# Substitutions in a minibinder against a Rathayibacter cupin

The target was a cupin from Rathayibacter sp. Leaf296.

Target sequence: MTLSPAAERPAAPGPAENFTGLVSVTPLSTPTDAIAASTAEVAFEPGARSAWHSHPAGQVLIVTDGGGWVQARGEERRALAPGDVVTTPAGIEHWHGAAAETPLTHIALTGVLDGVNAEWGDLVTDSEYMGAP

Starting binder sequence: MPRESDVKSMEKALERVAKAMEAGDYDKALLLLSRLLAFAEYMSEMDPEFREYWEELAELFKELIEAVEEEKARQ

Predicted complex (target, then binder):
């Protein structure tokens, strides 16, 4: 049994090739054989967001604070609020991030398949971020 | 000049530091400053064209952290 005290967690910036703006990633748990998923807390400053990406084993996002957006490729972006849960099936290309004037914090539970948890695409442009088709 | 989106993101984070300080929430201010410091240090390695810009910001954020810690200690 492992305890990770909240006051002792290091955070790291999201890599610039996969995130726009200031994004802080705090690992929470690592995968086990029985629970083949990692968890992390991700904090986005206003306007910050992920690139387009997919998860070969899917992902669950749990919004804990702030507000923002999620968008699957080919669909309209959808607003996020605290308490919202986003379940993204395997292989669905999407992005998520903070609103323009509001930070966003969520927990990400990300499945791992054969050691892979994400496949990264292009950064989300300002136009796409603001809702252009 | 570094990526405009990164500069804007840091400016927004600094505004939130200021609001936290005005509200007396020094722990929130320190958390935000630690993220700003980590970002500047990361970018000093990943953005070598603007390394001095990022290093100067990292030094500023270290100084701000010390100042907030002193203020927190005073209540």
């Amino acid at each position: 049994m492992t305890l990770s005290p909240a006051a002792e967690r290091p955070a790291a910036p999201g890599p610039a090739e996969n995130f726009t703006g200031l994004v802080s990633v705090t690992p929470l748990s690592t995968p086990t054989d029985a629970i083949a998923a990692s968890t992390a807390e991700v904090a986005f400053e206003p306007g910050a967001r992920s690139a387009w990406h997919s998860h070969p084993a899917g992902q669950v996002l749990i919004v804990t604070d702030g507000g923002g957006w999620v968008q699957a490729r080919g669909e309209e972006r959808r607003a996020l609020a605290p308490g919202d849960v986003v379940t993204t099936p395997a292989g669905i290309e999407h992005w998520h991030g903070a609103a323009a004037e509001t930070p966003l914090t969520h927990i990400a539970l990300t499945g791992v398949l054969d050691g892979v948890n994400a496949e990264w695409g292009d950064l989300v442009t300002d136009s796409e971020y603001m809702g252009a088709p | 000049m570094p990526r405009e989106s990164d500069v804007k993101s840091m400016e927004k984070a600094l505004e939130r530091v200021a609001k936290a300080m005005e509200a007396g929430d020094y722990d929130k201010a320190l958390l935000l400053l630690s993220r700003l410091l980590a970002f500047a240090e990361y970018m000093s390695e990943m953005d070598p064209e603007f390394r001095e810009y990022w290093e100067e910001l990292a030094e500023l954020f270290k100084e701000l952290i010390e100042a907030v810690e002193e203020e927190k200690a005073r209540q």

All structures and binding outcomes described here were computed, not measured.

## Binder positions across the three helices

In the first trial, variant R16K had far lower predicted target affinity than the starting design. Binder R16, in helix 1, had formed a salt bridge with target E45 and rested against target P103. With lysine there, the binder could not be placed reliably on the target. Positive charge alone was apparently insufficient, perhaps because lysine lacks the reach and broad guanidinium group of arginine. The starting design was kept.

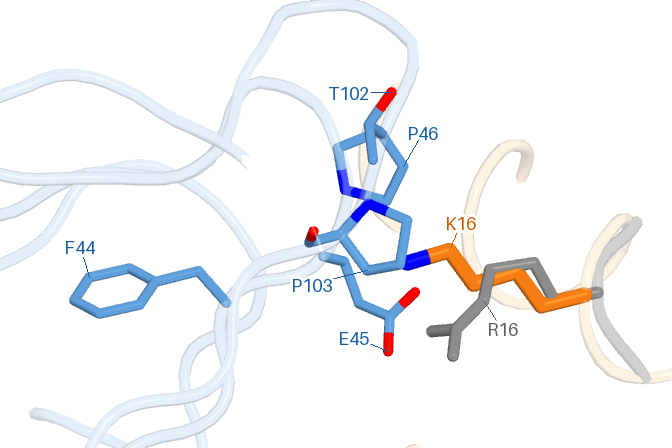
R16K overlaid on the earlier pose, with the old side chain in gray, the new one in orange and target F44, E45, P46, T102 and P103 in blue. Here and below, any dashes link polar atoms that lie close in one sampled model; the text counts only contacts that most of the models share.

V68A was predicted to make the binder neither tighter nor looser than the best design so far. Neither valine nor alanine at this helix 3 position kept up a contact with the target, which probably explained the indifference. Valine stayed.

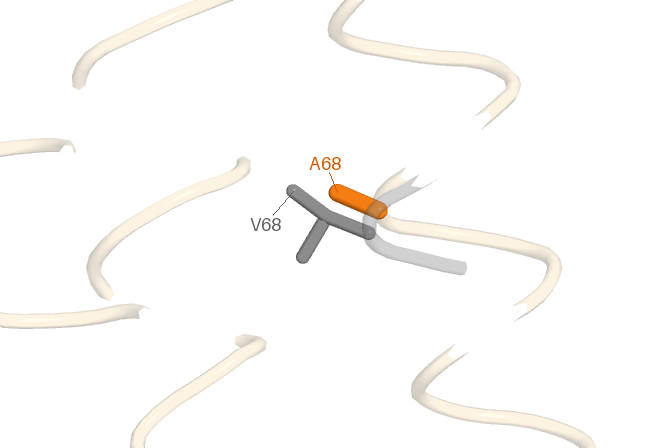
V68A, with no target residue near enough to be drawn.

The modelled interaction between the target and the A38M variant was essentially unaffected. Binder A38, in helix 2, had touched target P13, and the longer methionine also reached target A11, A12 and S24. Meanwhile, binder S9 lost its packing against target L22. The wider contact brought no evident net gain, and the substitution was not adopted.

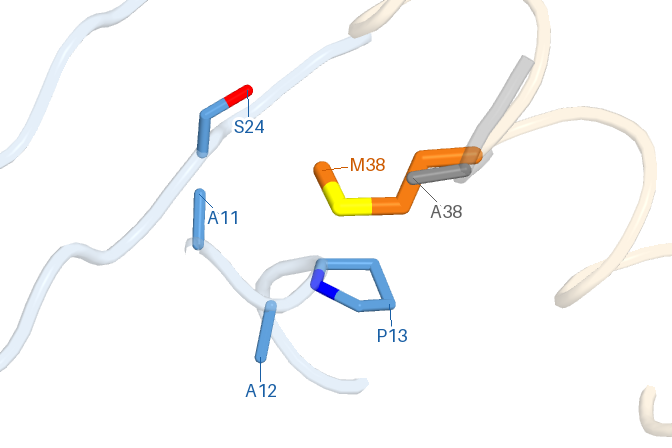
A38M beside target A11, A12, P13 and S24.

Variant D6N had a predicted affinity similar to that of the best design so far and was set aside. Aspartate and asparagine at this helix 1 position both hydrogen-bonded to the backbone of target G21, suggesting that the charge was dispensable. Binder R3 lost its hydrogen bonds to the backbone of target A16 and F19, at no apparent net cost.

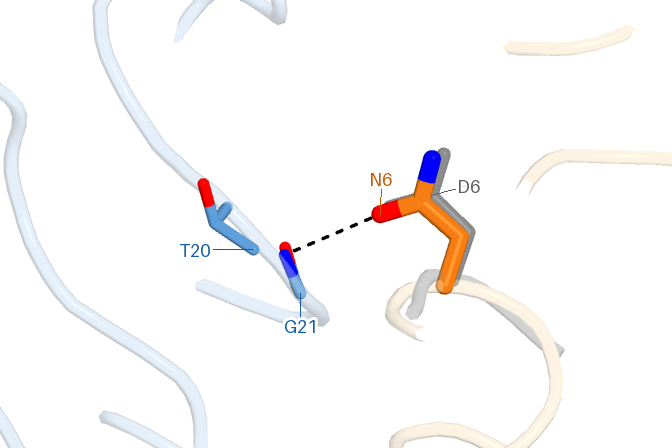
D6N beside target T20 and G21.

R35Q was predicted to make the binder much looser than the best design so far and was rejected. Binder R35, in helix 2, had lain against target S24, whereas the glutamine variant had no dependable binding position. Arginine's length or charge may have mattered, but its modest contact did not account for so large a loss.

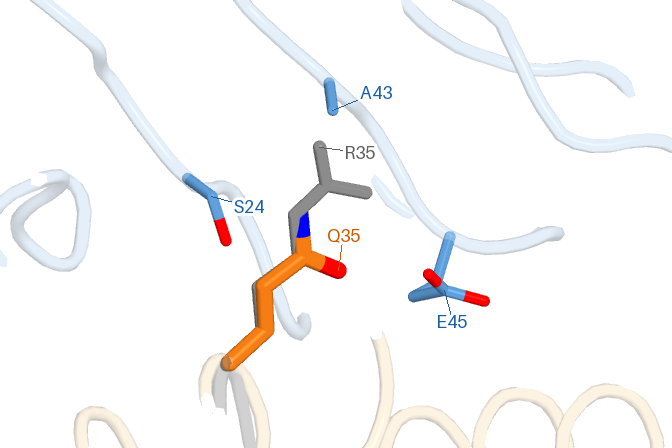
R35Q overlaid on the earlier pose, with target S24, A43 and E45.

The computed interaction between the target and the F39L variant suffered severely. Binder F39, in helix 2, had made a hydrophobic contact with target L22, and with leucine the arrangement of the complex became uncertain. Since leucine is also hydrophobic, the size or flat shape of the ring was probably what counted. Phenylalanine was retained.

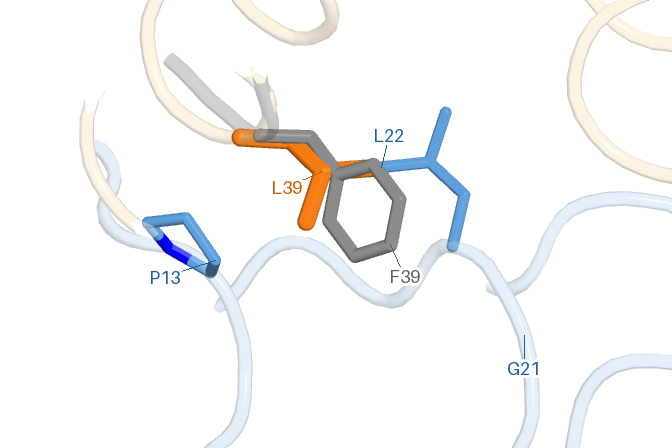
F39L overlaid on the earlier pose, with target P13, G21 and L22.

Variant L32F had lower predicted affinity than the best design so far and was dropped. Binder L32, in helix 2, had only grazed target E45, and phenylalanine made no lasting target contact. The bulkier ring may have fitted poorly at this edge, though the contacts left the cause open.

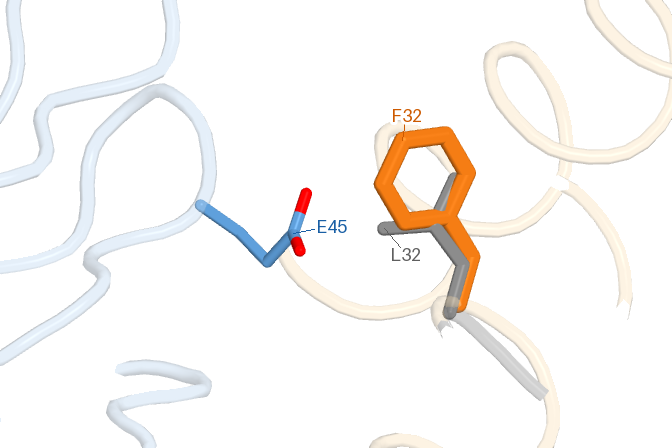
L32F near target E45.

Y53F left the binder neither tighter nor looser in the predictions. The substitution removed a hydroxyl group from helix 3, at a position where neither ring consistently met the target, so there was presumably little to lose. The starting sequence remained the best design so far.

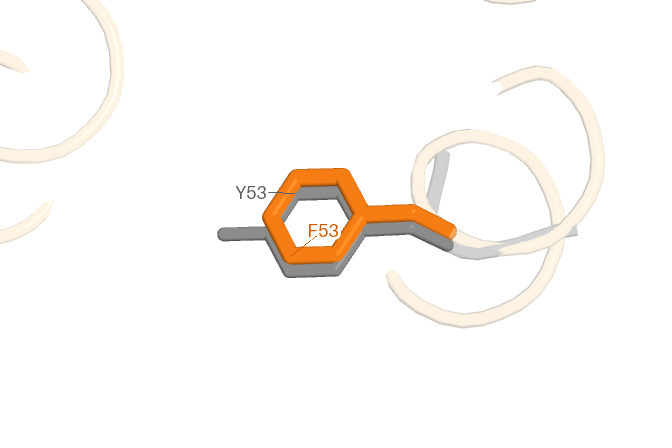
Y53F, with no target residue within drawing distance.

## Binder helix 1 and the target loops facing it

The predicted interaction between the target and the R16I variant suffered greatly. Isoleucine is short, branched and uncharged, so it could not reproduce the salt bridge from binder R16 to target E45, and no reliable complex emerged. A hydrophobic side chain near target P103 was apparently no replacement, and arginine stayed.

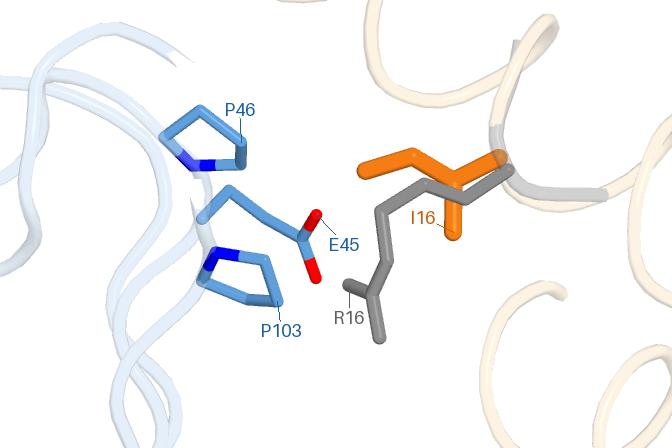
R16I overlaid on the earlier pose, with target E45, P46 and P103.

Variant S5G had higher predicted affinity and became the best design so far. Both serine and glycine, early in binder helix 1, only brushed target T20 and G21. Elsewhere, binder E4 came close to the similarly charged target D126, and binder S9 lost its packing against target L22. Neither change explained the gain. Removing the side chain may have eased the fit of the helix against the target loop.

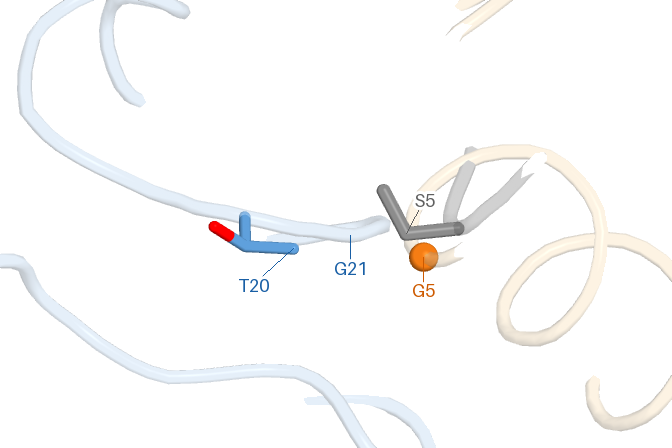
S5G beside target T20 and G21.

K8Y, added to the S5G design, was predicted to make the binder tighter. Binder K8, in helix 1, had held no stable target contact. Tyrosine settled against target P46, G47 and A100 and hydrogen-bonded to target E101 and the backbone of A100. Binder S9 also gained a hydrogen bond to the backbone of target P46. A ring tipped with a hydroxyl probably suited these loops by supplying both packing surface and a polar partner. S5G/K8Y was carried forward.

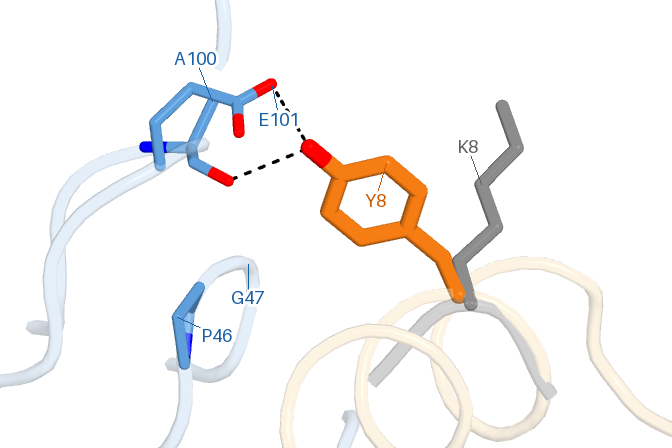
K8Y beside target P46, G47, A100 and E101.

## Binder helix 2 and the loop that follows it

The modelled interaction between the target and the F50N variant was about the same as for S5G/K8Y. Neither the aromatic nor the polar residue at this binder loop position engaged the target persistently, which probably explained why such a marked chemical change mattered little. It was not adopted.

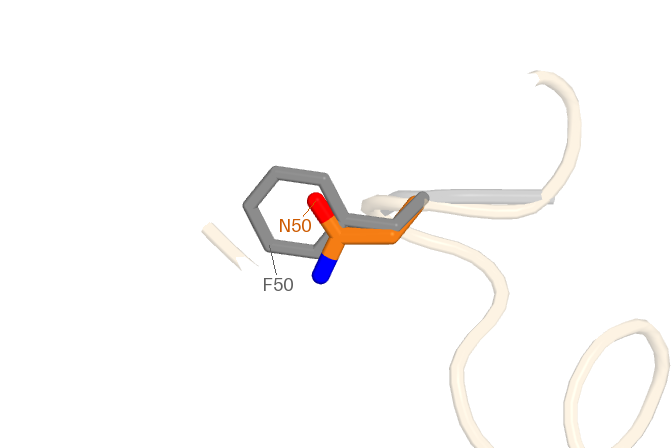
F50N, with no target residue close enough to appear.

Variant R35T had far lower predicted affinity than the best design so far and was discarded. Arginine had contacted target S24, while the threonine variant could not be positioned with confidence. As with glutamine, a shorter, neutral polar residue did not substitute. Both trials pointed to a role for binder R35 that its visible contact did not reveal.

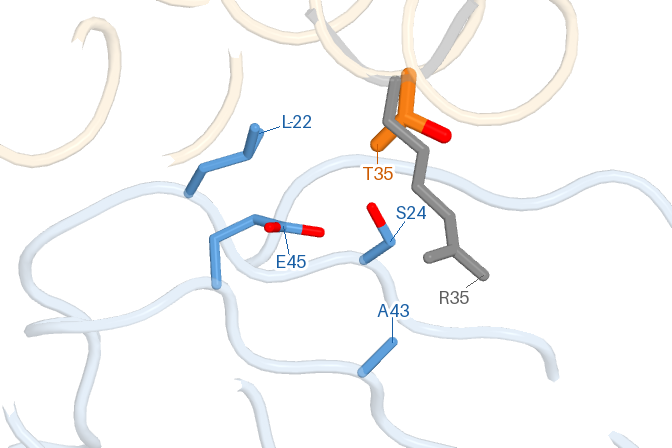
R35T overlaid on the earlier pose, with target L22, S24, A43 and E45.

## Polar contacts of binder helix 1 and the N-terminal loop

R16K, now tested in the S5G/K8Y background, was again predicted to make the binder much looser. Here binder R16 had paired with target E45 and leaned on both target P46 and P103. Lysine once more left the binding position unresolved, so the contacts added by binder Y8 apparently could not compensate. Arginine was kept.

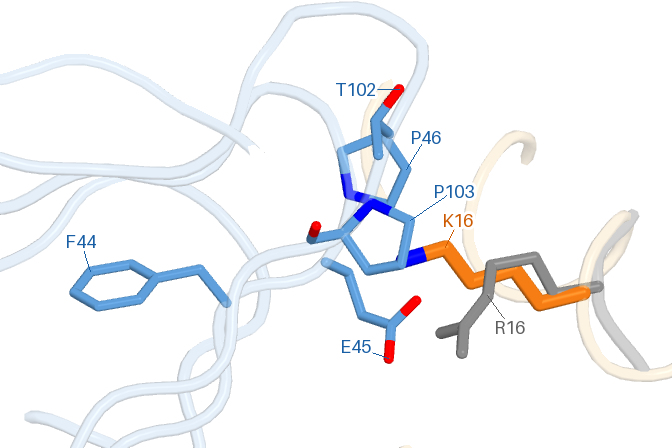
R16K overlaid on the pose of the preceding design, with target F44, E45, P46, T102 and P103.

The computed interaction between the target and the S9A variant suffered heavily. Binder S9, in helix 1, had touched target G21 and hydrogen-bonded to the backbone of target L22 and P46. Alanine preserved the G21 contact but lost the hydrogen bonds. The small hydroxyl therefore seemed to anchor the helix between two target loops, and serine stayed.

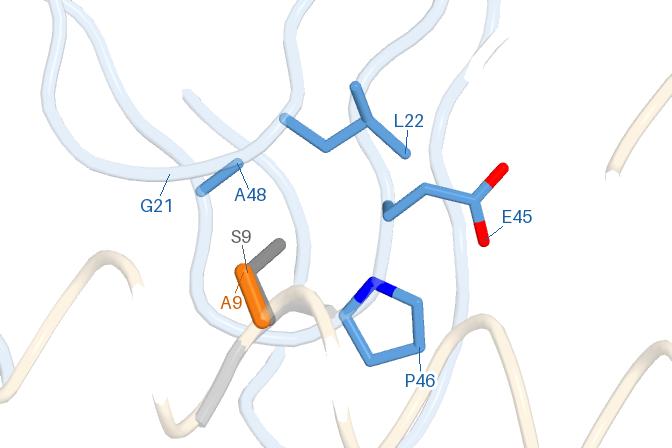
S9A among target G21, L22, E45, P46 and A48.

Variant R3A had far lower predicted affinity than the best design so far and was rejected. Binder R3, in the N-terminal loop, had hydrogen-bonded to the backbone of target A16 and F19. Alanine made no sustained contact, and the binder shifted on the target. Arginine probably helped to orient the binder, although D6N had lost the same bonds without a clear penalty, so those bonds alone did not explain the result.

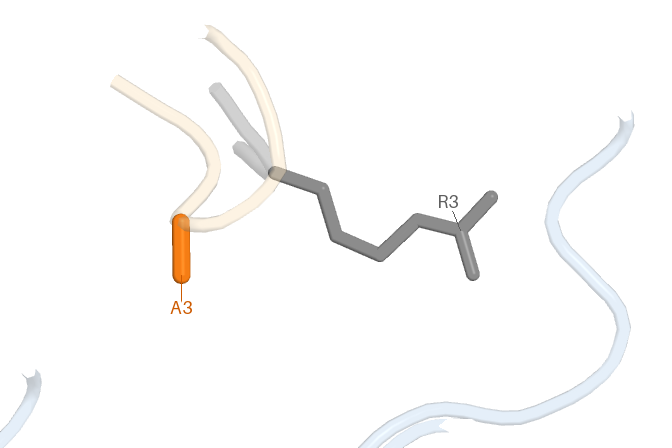
R3A, with the old binder overlaid on the new pose and no target residue near enough to be drawn.

R16E was predicted to make the binder far looser than the best design so far and was not kept. It replaced the salt-bridge partner of target E45 with another negative charge, and no convincing complex was found. Repulsion may have contributed, but lysine and isoleucine had also fared badly, making the loss of arginine itself the likelier common cause.

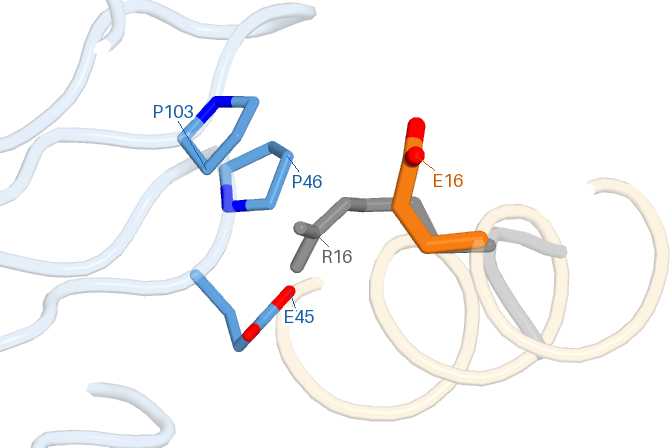
R16E overlaid on the earlier pose, with target E45, P46 and P103.

The predicted interaction between the target and the K12E variant deteriorated sharply. Binder K12, in helix 1, had lain along target P46 and formed a salt bridge with target E101, whereas the glutamate variant had no well-defined placement. Reversing the charge probably turned attraction to E101 into repulsion. Lysine was retained.

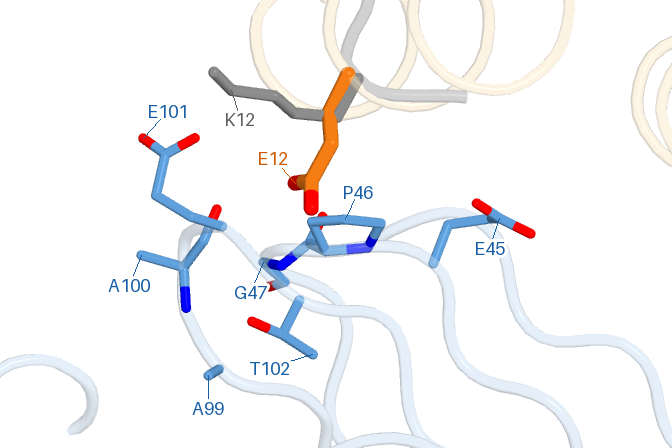
K12E overlaid on the earlier pose, with target residues including E45, P46, A100 and E101.

Variant Y8E had lower predicted affinity than the best design so far and was set aside. Glutamate kept none of the tyrosine's contacts with target P46, G47, A100 and E101, and binder S9 lost its hydrogen bond to the backbone of target P46. Since neither lysine nor glutamate engaged this site, the loss probably reflected the missing ring and hydroxyl more than the new charge.

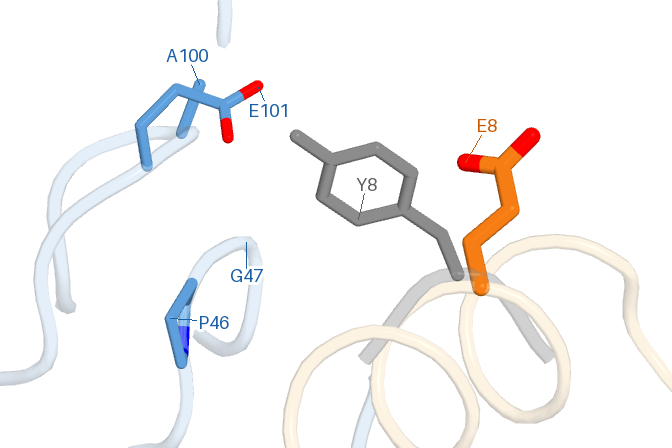
Y8E beside target P46, G47, A100 and E101.

## The complete interface

The best design overall was S5G/K8Y. It was predicted to bind far better than the starting design, and its interface was modelled with confidence.

Final binder sequence: MPREGDVYSMEKALERVAKAMEAGDYDKALLLLSRLLAFAEYMSEMDPEFREYWEELAELFKELIEAVEEEKARQ

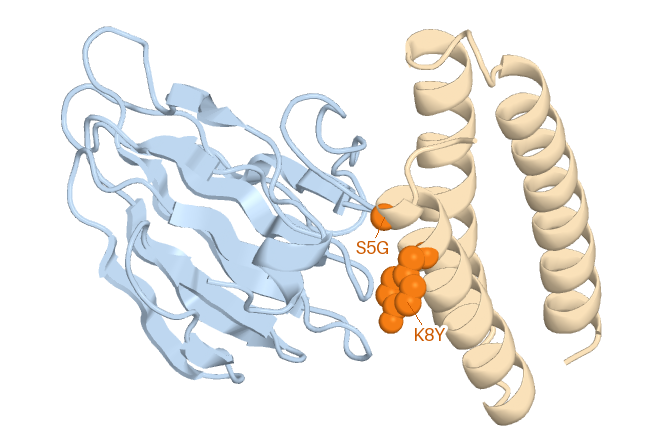
The final complex, with the target in pale blue, the binder in pale orange and the S5G/K8Y substitutions as orange spheres.

The predictions favored a binder whose helix 1 met the target's loops with specific polar side chains. They called for arginine at binder position 16, opposite target E45, and lysine at position 12, opposite target E101. Serine suited position 9, bonding to the backbone of target L22 and P46, while tyrosine at position 8 covered target P46, G47 and A100 and bonded to A100 and E101. Glycine was preferred to serine at position 5, and either aspartate or asparagine served at position 6, next to target G21.

Outside that helix, the predictions favored phenylalanine at binder position 39, against target L22, and arginine at positions 3 and 35, although contacts did not fully explain either arginine. Binder A13, L36, Y42 and M43 also touched the target but were not tested.

The changes to avoid, on these predictions, were replacing any of those three arginines, even with lysine at position 16, reversing the charge at position 12, removing the hydroxyl at position 9, giving up the ring at position 8 or 39, and introducing phenylalanine at position 32. A longer side chain at position 38 and the substitutions away from the interface, at positions 50, 53 and 68, offered no predicted advantage.